# Side-chain chemistry of a minibinder against a Naegleria rhodanese domain

The site on this rhodanese domain-containing protein from Naegleria poses a mixed chemical problem. Aliphatic side chains, a proline and a tyrosine lie beside a polar helix and loop that carry several glutamates. A binder has to cover the nonpolar surface while compensating nearby polar groups for the water they lose.

Target sequence: MFKFIEKSTLAQLITEQTDEARSYLLIDCREPHEFSSTELPHLPTALNIPLKCITSNFSELTSTQFLSQYGLEKPCHHDPIIIYCRSGARAQKAAQEMIDLGYENVYVYKGSANEWWGKV

Starting binder, 66 residues: SEYERRWARQVAELRRAYERRLRRIERRIAREGLSEGEARALRRDARKAFQYDLLKLGAALEEERQ

Every structure and outcome described here is a computer prediction, and none is a measurement.

Helix 1 of the starting binder lies along target E6, S8, T9, Q12 and E16. Helix 2 runs from the target loop around A21, across target L13 and P80, to the strand bearing target K3 and F4. Each step mutates the parent, meaning the best design so far, and is compared with it. All mutations are in the binder.

## 1. R44K and Y52K

Together, R44K and Y52K in helix 2 rank worse than the parent and are dropped. K44 still packs against target E20 and A21. K52 stays on target P80 and reaches S23, but lacks the tyrosine's hydrogen bond to target N105, a plausible cost. Binder L54 also loses contact with target E16.

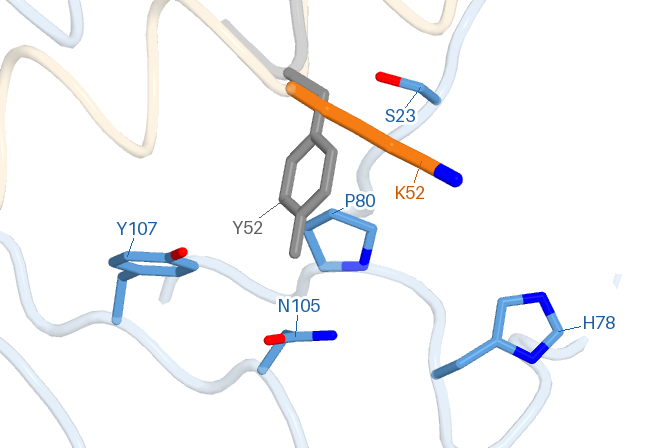
Y52K near target S23, H78, P80, N105 and Y107, with the old side chain gray, the new one orange and target residues blue, as in all close-ups. In every panel, a dashed line is a polar contact in that particular model; the text goes by what most predictions agree on, which may be fewer bonds.

## 2. W7R and R44M

Predicted affinity falls with W7R in helix 1 and R44M in helix 2, so the parent stays. The tryptophan covers target S8, T9 and Q12, whereas arginine hydrogen-bonds to them and forms a salt bridge with target E6. M44 keeps target E20 but loses A21, and binder Y3, F50 and Q51 also shed contacts. Exposed polar bonds compete with water and may not repay the lost packing.

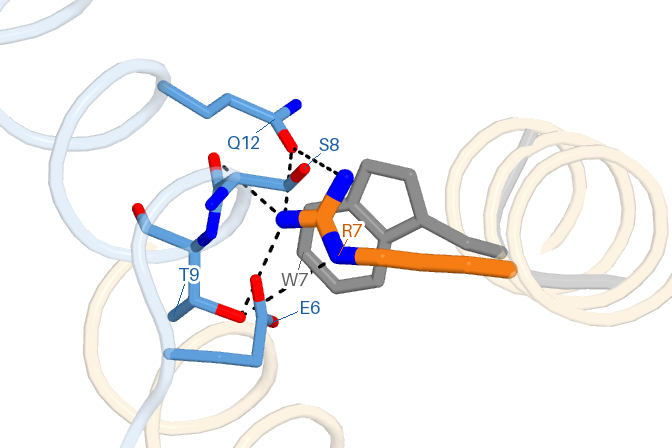
W7R beside target E6, S8, T9 and Q12.

## 3. R47Q and L54Y

The helix 2 pair R47Q and L54Y is strongly disfavored by the calculation and is discarded. In the parent, R47 hydrogen-bonds to the backbone of target E16, and L54 fits against target Q12, L13 and E16. The mutant cannot be placed reliably on the target, so crowding by the larger tyrosine is only a conjecture.

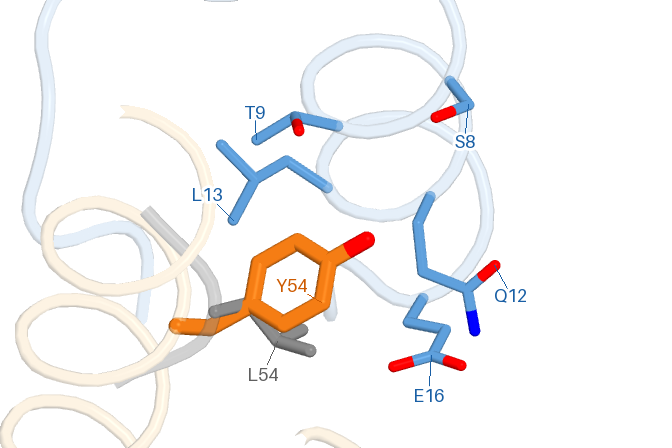
L54Y with target S8, T9, Q12, L13 and E16.

## 4. Y3I and V11A

With Y3I and V11A in helix 1, the design comes out behind in the prediction and is not kept. Y3 packs against and hydrogen-bonds to target E6, while isoleucine, with no hydroxyl, finds no lasting partner. Position 11 only grazes target Q12 in either form. Binder R47 gains a salt bridge to target E16, apparently too little to offset these changes and reduced packing by binder Q51 and L54.

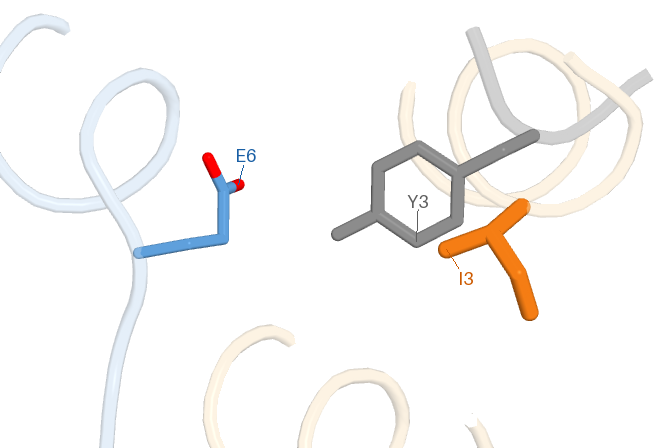
Y3I next to target E6.

## 5. E62T

Predicted affinity rises with E62T, late in helix 2, and this design becomes the parent. Threonine keeps the contact with target F4 and adds one with target E6. That glutamate gains a salt bridge to binder R65 while losing its hydrogen bond to binder Y3. Removing a negative charge probably lets the acidic target side chain settle against this end of the helix.

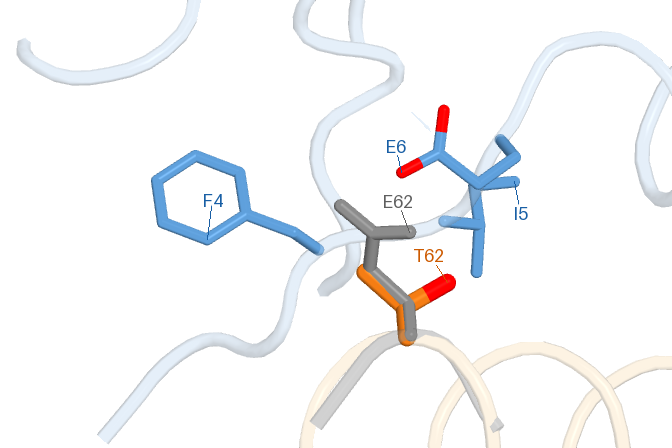
E62T with target F4, I5 and E6.

## 6. E4D

E4D in helix 1 is computed to be about neutral and is not adopted. Neither acid makes a persistent contact with the target, consistent with a shorter side chain of the same charge mattering little.

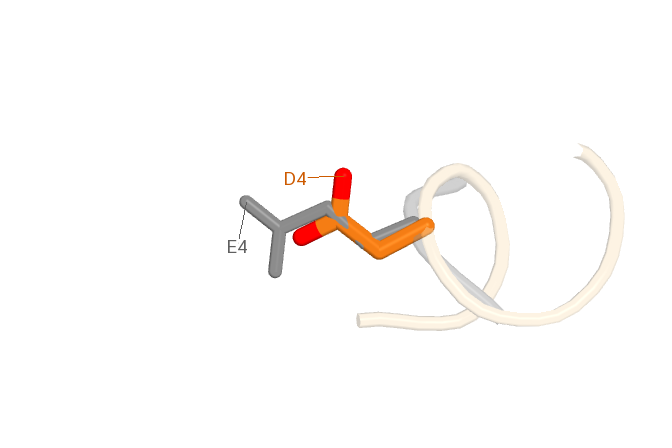
E4D, with no target residue near enough to be drawn.

## 7. R15Q and Y52T

Combining R15Q in helix 1 with Y52T in helix 2 ranks far worse, and the parent stands. The salt bridge from R15 to target E16 dwindles to a glancing contact. T52 only brushes target S23 and P80 and makes no bond to target N105. Binder R44 and K48 also lose packing on the target loop. Both mutations remove interactions, so their shares cannot be separated.

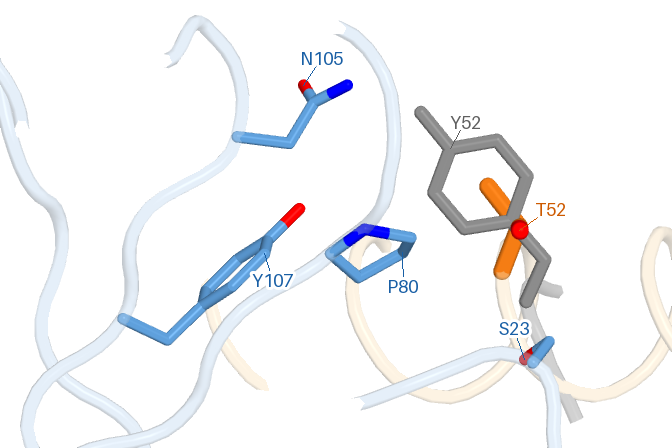
Y52T among target S23, P80, N105 and Y107.

## 8. A59F

A59F in helix 2 is computed to be highly unfavorable and is rejected. Phenylalanine touches target K3 and Y107 as alanine does, but binder L55 loses target I5 and I82, and binder Y3 loses target E6. The ring probably acts as a wedge, lifting the neighboring helical turn off the nonpolar patch.

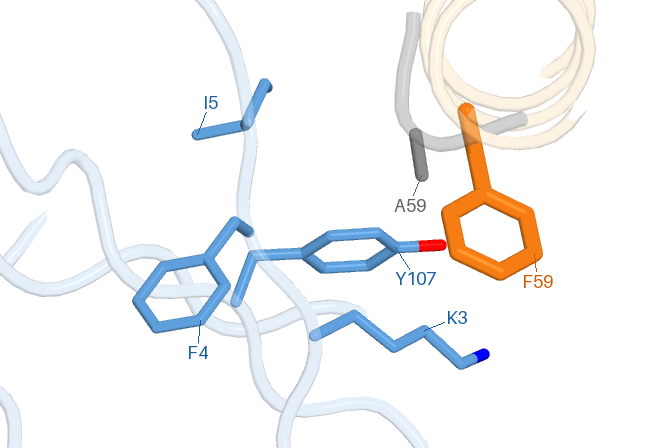
A59F beside target K3, F4, I5 and Y107.

## 9. R47N and Q51M

The calculation disfavors R47N with Q51M, and neither helix 2 mutation is retained. N47 preserves the arginine's bond to the target E16 backbone and adds one to target S23. M51 packs much as glutamine does, even reaching target Y24, but cannot reproduce its hydrogen bonds to the backbone of target A21 and S23 or to the S23 side chain. Losing that amide is the likelier cost, although binder K48 also slips off target A21 and R22.

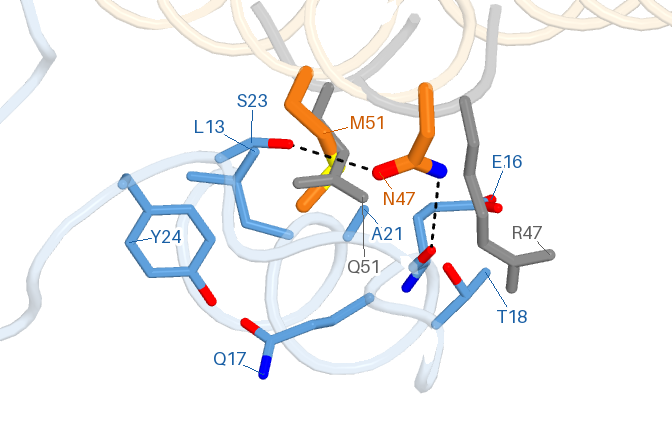
Q51M and R47N with target L13, E16, Q17, T18, A21, S23 and Y24.

## 10. W7F and L54I

W7F in helix 1 and L54I in helix 2 come out ahead in the prediction and join E62T in the parent. F7 covers target S8, T9 and Q12 as tryptophan does. I54 keeps target Q12 and L13 but leaves E16, and binder V11 now packs against target Q12. The smaller ring and altered branching may let the helices seat more closely, though neither mutation can be credited alone.

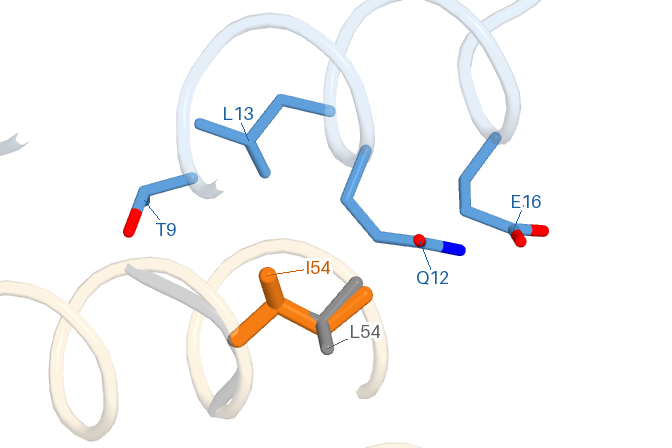
L54I near target T9, Q12, L13 and E16.

## 11. R15E and R44H

Predicted affinity falls sharply with R15E and R44H, which are set aside. At position 15, a salt bridge to target E16 gives way to neighboring negative charges. H44 retains target E20 but not A21, and binder Q51 loses packing on target E16 and Q17. Repulsion is a likely contributor, even though binder R47 now pairs with target E16.

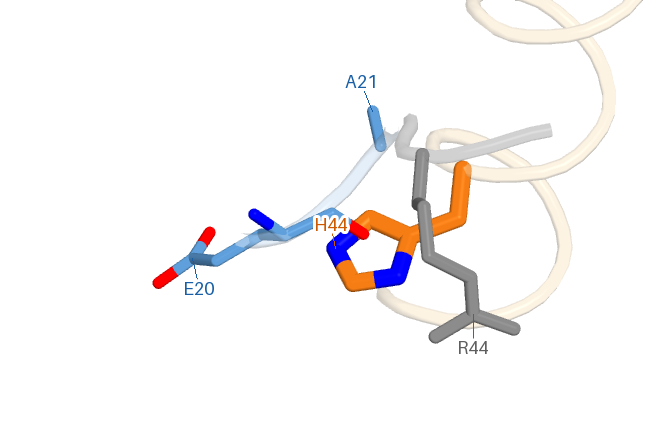
R44H next to target E20 and A21.

## 12. Q66E

Q66E leaves the ranking essentially unchanged, so the parent is kept. The glutamine, in the binder's C-terminal tail, only skims target F4, and glutamate makes no stable contact. There seems to be little here to lose.

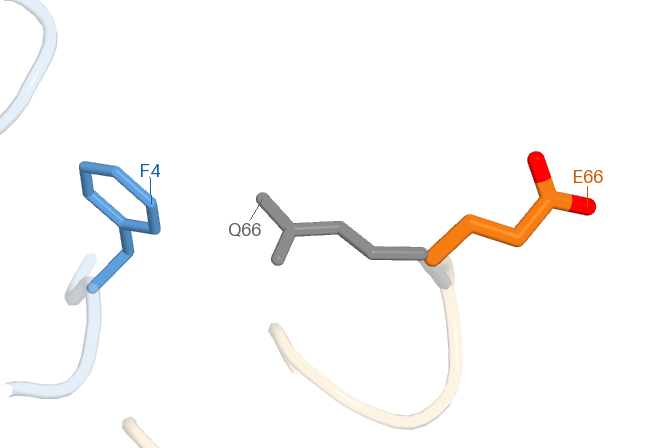
Q66E with target F4.

## 13. Q51R and L55F

The design carrying Q51R and L55F in helix 2 ranks far worse and goes no further. In the parent, Q51 hydrogen-bonds to target A21 and S23, while L55 nests among target I5, L13, P80, I82 and Y107. Both replacements are larger and may not fit, but the mutant yields no dependable binding geometry to confirm this.

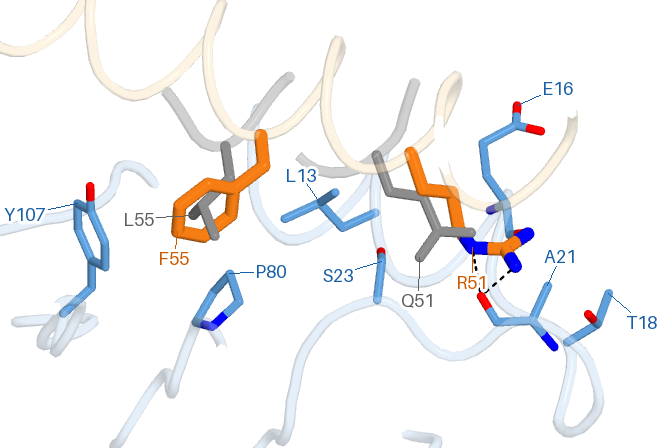
Q51R and L55F among target L13, E16, T18, A21, S23, P80 and Y107.

## 14. Y3K and K48D

Y3K in helix 1 with K48D in helix 2 comes out far behind in the prediction, and both are dropped. The parent's Y3 rests on target E6, and its K48 lies along target A21, R22 and S23. The mutant's placement is uncertain. Aspartate may be too short to follow the loop, and it brings negative charge toward an already acidic region.

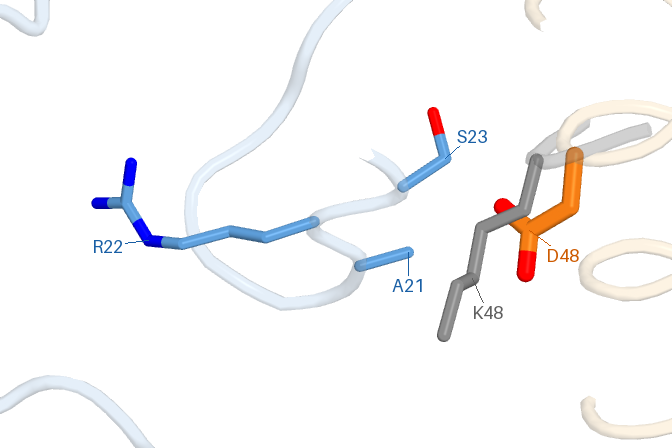
K48D beside target A21, R22 and S23.

## 15. F7Q

On its own, F7Q is strongly disfavored by the calculation, and the parent keeps F7. The ring spans target S8, T9 and Q12, whereas glutamine touches only S8. Binder Q51 also loses target L13. This suggests that a broad nonpolar face suits this part of the target helix, whose polar side chains still offer carbon surface for packing.

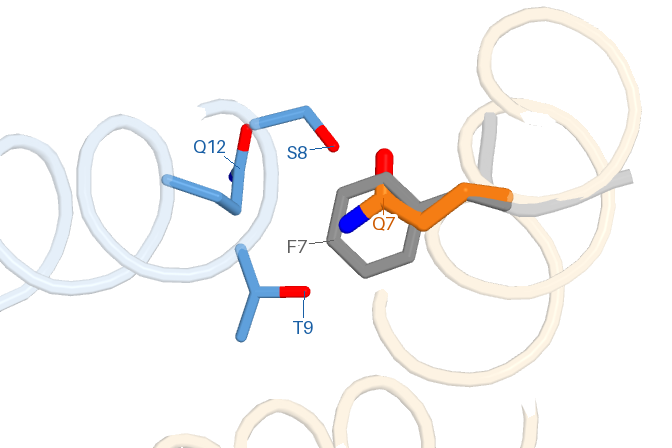
F7Q with target S8, T9 and Q12.

## 16. F7Y and L55F

F7Y paired with L55F is computed to be very unfavorable and is not carried forward. No trustworthy complex emerges to show what becomes of the F7 contacts on the target helix or the L55 contacts around target I5 and I82. L55F is shared with step 13, which points to an overfilled pocket, although it is never tested alone.

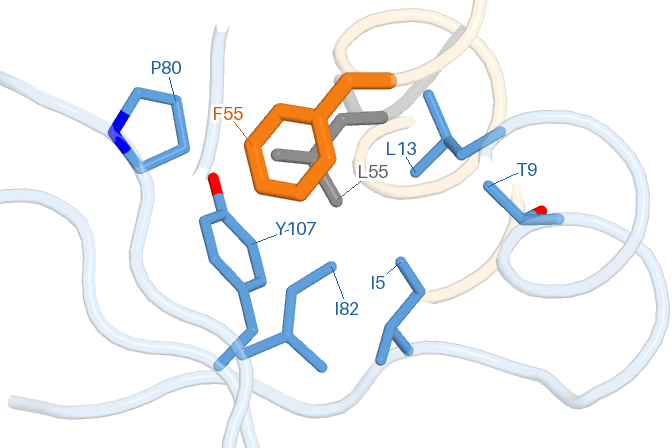
L55F among target I5, T9, L13, P80, I82 and Y107.

## 17. I54K

I54K in helix 2 ranks worse, leaving the parent in place. Isoleucine packs against target Q12 and L13. Lysine keeps the L13 contact, hydrogen-bonds to Q12 and forms a salt bridge with target E16, but binder F7, V11 and F50 each lose packing. Desolvating a charge and disturbing these neighbors probably cost more than the new bonds return.

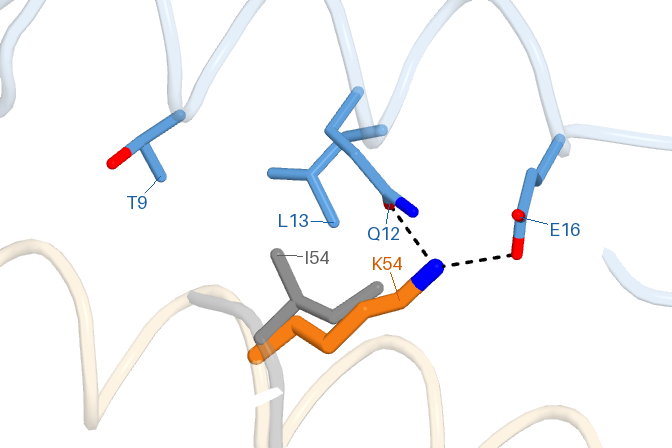
I54K near target T9, Q12, L13 and E16.

## The final design and what the target favors

The best design carries W7F, L54I and E62T. It ranks far better than the start, and its interface is predicted with confidence.

Final sequence: SEYERRFARQVAELRRAYERRLRRIERRIAREGLSEGEARALRRDARKAFQYDILKLGAALTEERQ

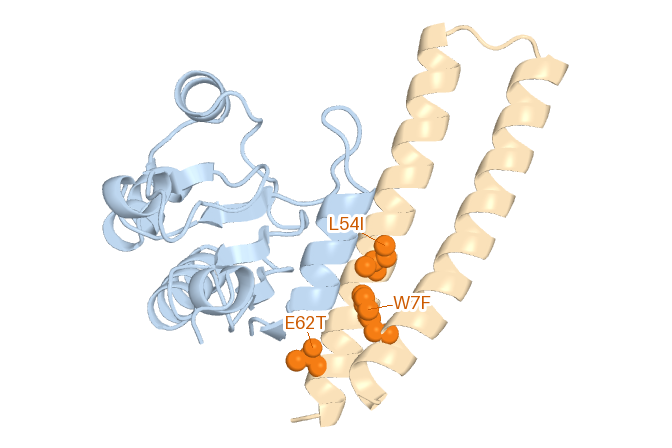
The final complex, with the target pale blue, the binder pale orange and the side chains that differ from the start as orange spheres.

The predictions favor a closely fitted nonpolar center on the binder: F7 across the target helix, I54 against target Q12 and L13, L55 in the patch around target I5 and I82, and a small alanine at 59. Around it, they favor an amide at 51 to bond with the target loop, a positive R15 opposite target E16, and a neutral T62 with R65 near target E6. Binder Y52 reaches target P80 and N105, and the long, basic R44, R47 and K48 line the target loop. Support for positions 15, 44, 47, 48, 51, 52 and 55 comes only from paired mutations, while positions 4 and 66 tolerate the modest changes tried.

The calculations disfavor extra bulk at 59 and probably 55, glutamine at 7, lysine at 54, and acidic residues facing the target's glutamates. At this site, new hydrogen bonds and salt bridges are not predicted to help when they come at the expense of existing packing.